The surface this nanobody covers on the staphylobilin-producing heme oxygenase of Staphylococcus haemolyticus combines largely nonpolar strands, helices bearing aromatic and charged side chains, and a polar loop. Every structure and outcome here is a computed prediction, not a laboratory measurement.

Target: MFVVTNRITVKKGFAEKMAPRFTKGGKIEALQGFHKIEVWKVTRDHENEDMYVNTWWETEKDFEAWTKSDAFKEAHQNRDKTSSESSPVISSEIVKATVLSTLN

Starting binder: QVQLQESGGGLVQAGGSLRLSCTTSGRTDDIYDISWFRQAPGEEREFVGAIRLDLGLIDYADSVKGRFTISRDNAKNTFYLQMNSLKTEDTAVYYCAASRGYSFTGRRVYDYWGQGTQVTVSS

Numbering is sequential along each chain, without an antibody scheme. Each mutant is compared with the working design, the best so far.

## Mutant 1

Binder Phe104 lies against the target's strands and Trp66, while Gly106 grazes target Asn6 and Phe22. Is Phe104→Leu + Gly106→Leu enhancing, neutral or detrimental for predicted affinity?

Result: Neutral, so neither is kept. Leu104 occupies much the same site, and Leu106 reaches target Ile8, Phe22 and Val89. The binder also shifts and loses a salt bridge to target Asp80, perhaps cancelling the added packing.

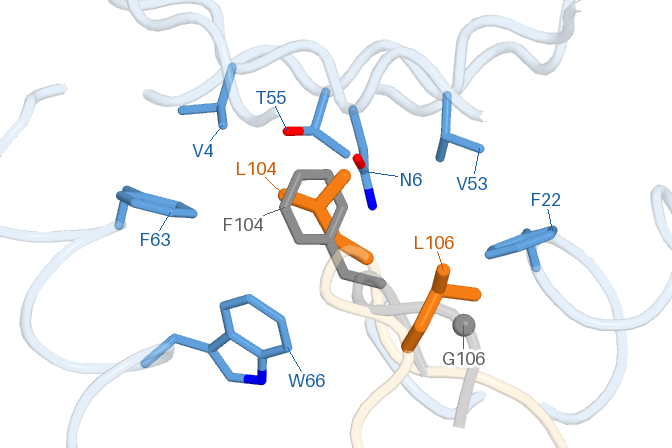
Phe104→Leu + Gly106→Leu near target Asn6, Phe22 and Trp66, with old side chains gray, new ones orange and target residues blue. In every panel, a dashed line is a polar contact in that particular model; a bond that most other predictions lack is treated as absent in the text.

## Mutant 2

Binder Tyr102 rests against target Met18, Arg21 and Phe22, pairing backbones with Arg21. Does Tyr102→Arg weaken or strengthen the modelled grip?

Result: It weakens it, and no reliable pose emerges. Arginine plausibly suits the nonpolar neighbors poorly and repels target Arg21.

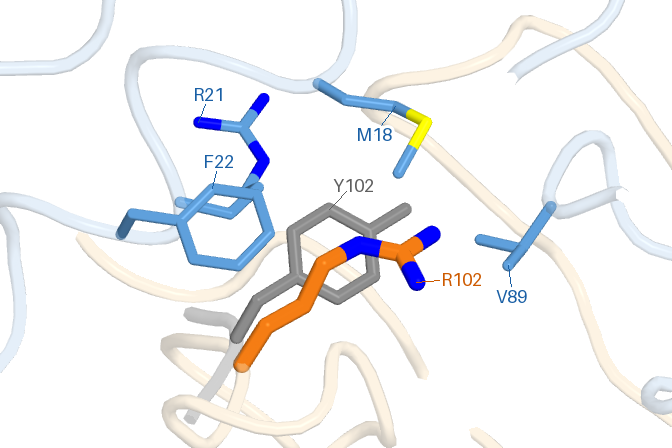
Tyr102→Arg with target Met18, Arg21 and Phe22.

## Mutant 3

Binder Thr105 hydrogen-bonds to target His76, and Arg108 forms a salt bridge with target Asp80. With Thr105→Tyr + Arg108→Ser, would binding get stronger?

Result: Yes, predicted binding strengthens, and both replacements enter the working design. Tyr105 meets target Phe72 and Ile94, Ser108 makes little contact, and binder Asp33 and Asp54 gain salt bridges to target Arg21. Aromatic packing may outweigh the lost polar bonds, though neither replacement is tested alone.

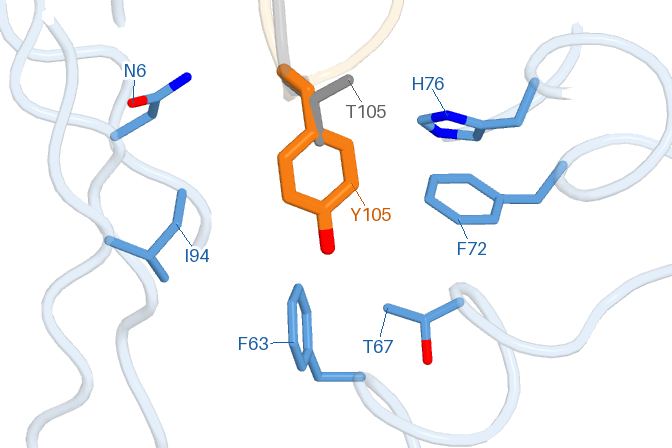
Thr105→Tyr with target Phe72, His76 and Ile94.

## Mutant 4

Binder Arg52 pairs with target Asp80, and Phe104 sits among target residues including Val53, Thr55 and Trp66. Would you expect Arg52→Leu + Phe104→Trp to loosen the hold?

Result: Yes, the computed hold loosens greatly. Leu52 cannot form the salt bridge, and Trp104 loses target Val53 and Thr55. Lost charge, an oversized ring or both could be responsible.

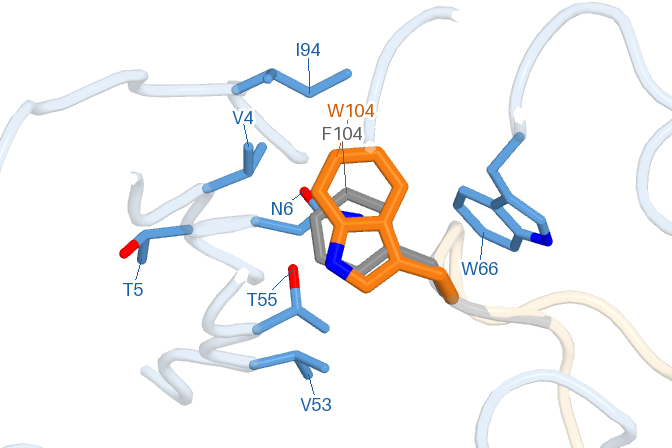
Phe104→Trp with target Val53, Thr55 and Trp66.

## Mutant 5

Binder Asp33 pairs with target Arg21 but lies near the like-charged target Asp80; Gly106 makes scant contact. Does the Asp33→Tyr + Gly106→His mutant gain or lose affinity?

Result: It loses much predicted affinity, and its placement is uncertain. Removing the salt bridge or putting a polar ring beside target Phe22 might be the cause.

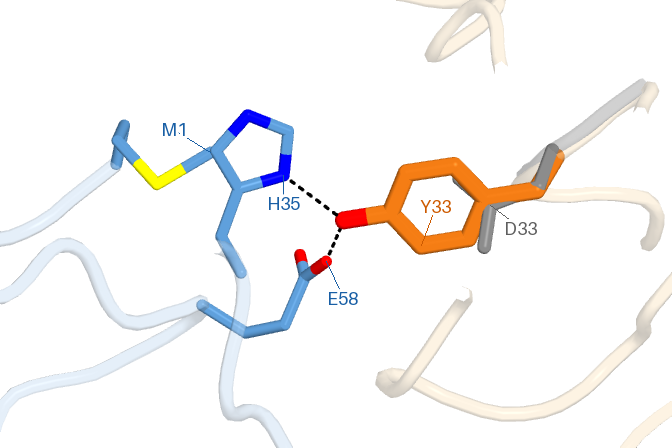
Asp33→Tyr with target Met1, His35 and Glu58, the earlier binder overlaid on the mutant's pose.

## Mutant 6

Binder Asp30 and Asp54 form salt bridges with target Lys24 and Arg21, respectively. What happens to binding with Asp30→Ser + Asp54→Gly?

Result: Predicted binding stays about level, and the working design stands. Ser30 hydrogen-bonds to target Lys24, Gly54 hardly engages, and the framework gains contacts with target Asn78 and Arg79. These two bridges appear replaceable.

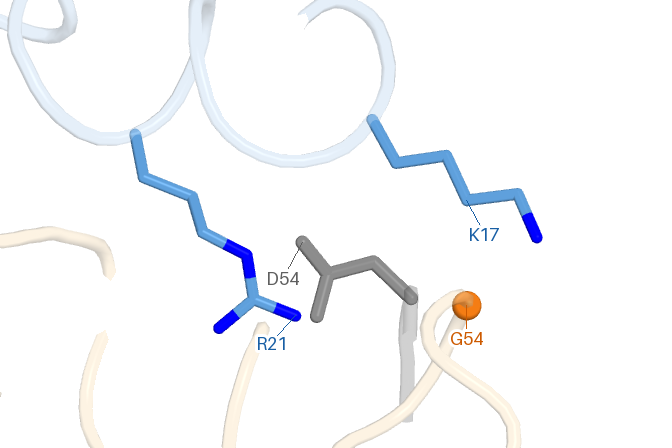
Asp54→Gly with target Lys17 and Arg21.

## Mutant 7

Binder Ser103 only brushes target Phe22, while Phe104 spans the target's strands, Phe63 and Trp66. How would you classify Ser103→Asp + Phe104→Leu: enhancing, neutral or detrimental?

Result: Enhancing for predicted affinity, and both are carried forward. Asp103 leans on target Trp66. Leu104 keeps the backbone hydrogen bond to target Asn6 and touches Ile28, Thr55, Phe63 and Trp66. Binder Tyr105 and Arg107 add helix contacts, suggesting that the pair seats the CDR3 loop better.

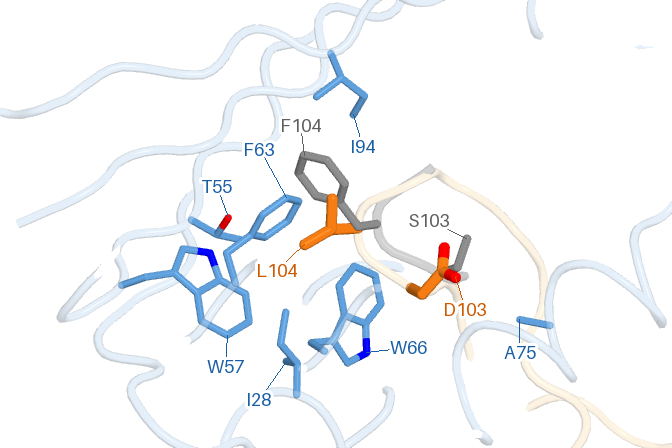
Ser103→Asp + Phe104→Leu with target Ile28, Thr55, Phe63 and Trp66.

## Mutant 8

Binder Tyr32 covers target Pro20 and Arg21, and Tyr105 nestles among target Phe63, Trp66, Phe72 and Ile94. Would Tyr32→Glu + Tyr105→Phe strengthen or weaken the grip?

Result: It sharply weakens the predicted grip, leaving no trustworthy pose. The cost could come from losing the ring at 32, the hydroxyl at 105, or both.

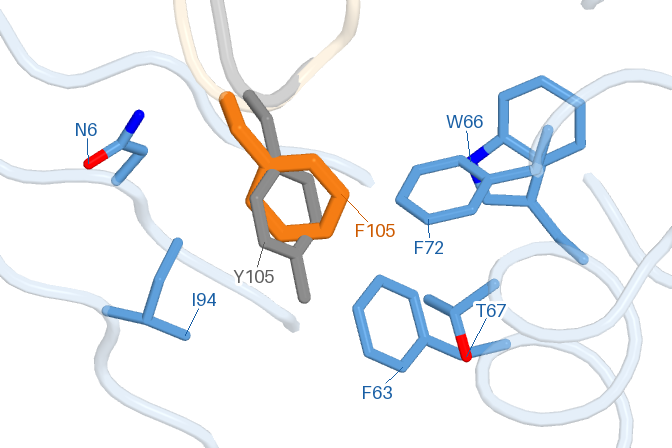
Tyr105→Phe with target Phe63, Trp66, Phe72 and Ile94.

## Mutant 9

Binder Tyr102 contacts target Met18, Arg21 and Phe22, and Tyr105 sits in the target's aromatic cluster. Would Tyr102→Leu + Tyr105→Leu make binding stronger?

Result: No, modelled binding weakens instead. Leu102 keeps the backbone bond but loses target Met18, and Leu105 loses target Phe63. Leucine may lack the reach of a ring at one or both sites.

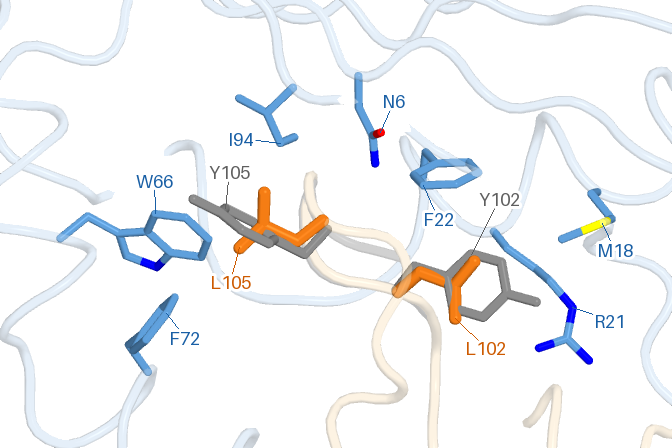
Tyr102→Leu + Tyr105→Leu with target Met18, Phe22, Trp66 and Phe72.

## Mutant 10

Binder Arg107 lies along target Phe72, Ala75 and His76. Should Arg107→Trp loosen the hold?

Result: No, the predicted hold is essentially unchanged, and arginine stays. Trp107 touches target His76 and Arg79, apparently trading one patch for a comparable one.

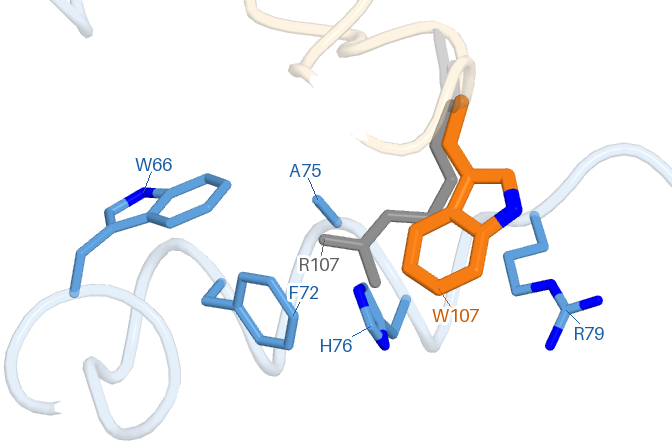
Arg107→Trp with target Phe72, Ala75, His76 and Arg79.

## Mutant 11

Binder Gly106, having no side chain, scarcely reaches target Asn6 and Phe22. Does the Gly106→Leu mutant gain or lose affinity?

Result: It gains predicted affinity and becomes the working design. Leu106 contacts target Ile8, Phe22 and Val89, probably filling a nonpolar gap, and Leu104 picks up target Val4 and Asn6. The same two leucines bring no gain in mutant 1, so their value seems to depend on the neighboring binder residues.

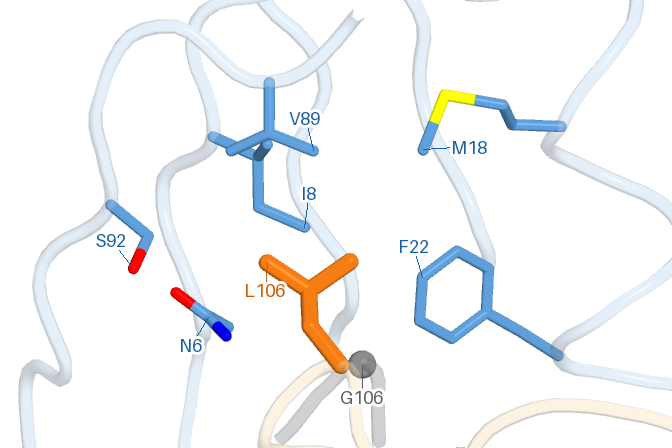
Gly106→Leu with target Ile8, Phe22 and Val89.

## Mutant 12

Binder Asp103 rests on target Trp66. What happens to binding with Asp103→Phe?

Result: Computed binding deteriorates. Phe103 keeps target Trp66 and adds Ile28, but binder Glu44 and Arg45 let go of target Gln77. The ring may nudge the framework out of position.

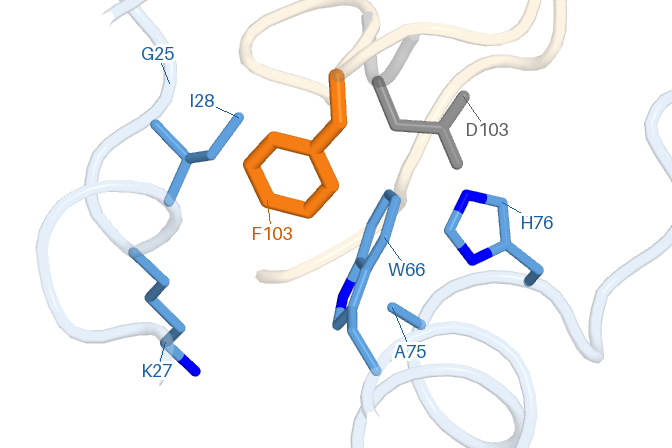
Asp103→Phe with target Lys27, Ile28 and Trp66.

## Mutant 13

Binder Leu104 contacts the target's strands and Trp66, and Leu106 meets target Ile8, Phe22 and Val89. Is Leu104→Phe + Leu106→Gly enhancing, neutral or detrimental?

Result: Strongly detrimental to predicted affinity. Phe104 retains the leucine's contacts, whereas Gly106 vacates its patch. That gap likely contributes, given mutant 11, though the ring may share the blame.

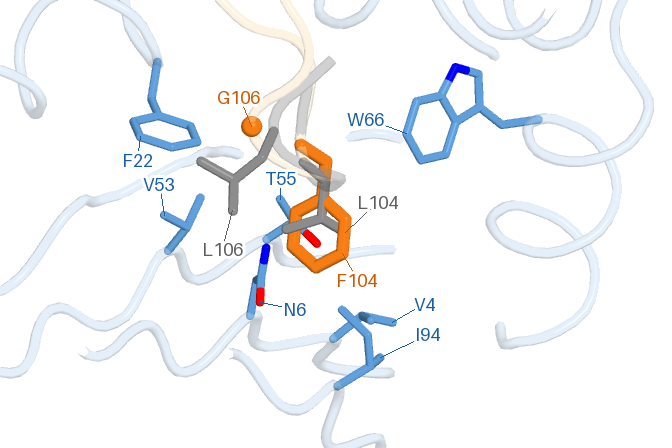
Leu104→Phe + Leu106→Gly with target Val4, Asn6, Phe22 and Trp66.

## Mutant 14

Binder Ile58 has no lasting target contact, while Leu106 fits against target Ile8, Phe22 and Val89. Does Ile58→Ser + Leu106→Phe weaken or strengthen the grip?

Result: It greatly weakens the modelled grip. Ser58 gains a backbone hydrogen bond with target Ser86, and Phe106 exchanges target Ile8 and Phe22 for Met18. The ring may fit poorly, or losing isoleucine may unsettle the binder's CDR2.

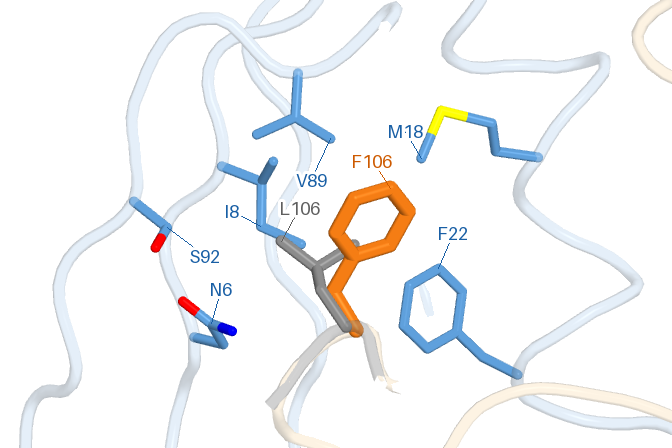
Leu106→Phe with target Ile8, Met18, Phe22 and Val89.

## Mutant 15

Binder Arg100 touches target Gly25, and Asp103 touches target Trp66. If the binder carried Arg100→Ser + Asp103→Tyr, would binding get stronger?

Result: No, it is predicted to weaken. Ser100 makes little contact, while Tyr103 spreads over target Lys27, Ile28, Trp66 and His76. Framework contacts with target Gln77 vanish, as in mutant 12, hinting that bulk at 103 is unhelpful, although losing Arg100 may also matter.

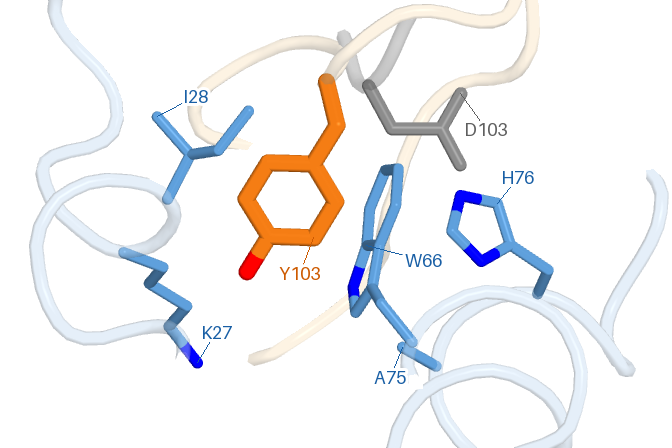
Asp103→Tyr with target Lys27, Ile28, Trp66 and His76.

## What the target wants

The best design is mutant 11, carrying Ser103→Asp + Phe104→Leu + Thr105→Tyr + Gly106→Leu + Arg108→Ser. Its interface is confidently modelled, and its predicted binding is far better than the starting binder's.

Final binder: QVQLQESGGGLVQAGGSLRLSCTTSGRTDDIYDISWFRQAPGEEREFVGAIRLDLGLIDYADSVKGRFTISRDNAKNTFYLQMNSLKTEDTAVYYCAASRGYDLYLRSVYDYWGQGTQVTVSS

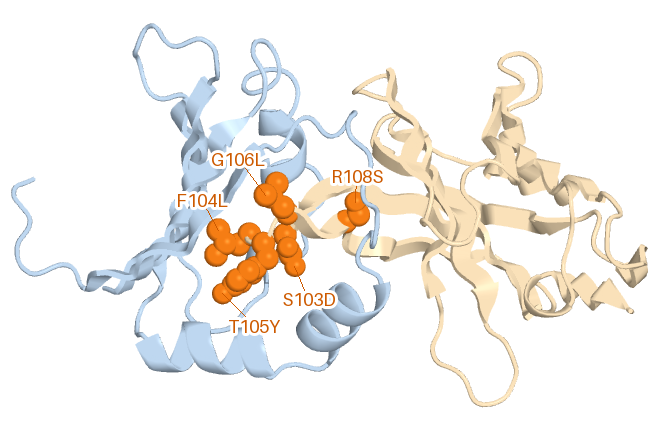
The final complex, with the target pale blue, the binder pale orange and the changed side chains as orange spheres.

The predictions favor a CDR3 of well-fitted nonpolar and aromatic side chains. Binder Tyr102 covers target Met18 and Phe22, Leu104 lies on the strands, Tyr105 joins target Phe63, Trp66 and Phe72, and Leu106 fills the space by target Ile8 and Val89. Backbone hydrogen bonds tie binder positions 102 and 104 to target Arg21 and Asn6. Aspartate fares better than an aromatic at binder position 103, while 107 accepts arginine or tryptophan.

Around this core, the favored design pairs binder Asp33 with target Arg21 and binder Arg52 with target Asp80, though neither bridge is tested alone, and rests its framework on target Gln77 and Asn78. The predictions argue against arginine at 102, phenylalanine at 103 and glycine at 106. Less directly, through paired replacements, they also discourage tryptophan at 104, rings at 106 and giving up the interface tyrosines.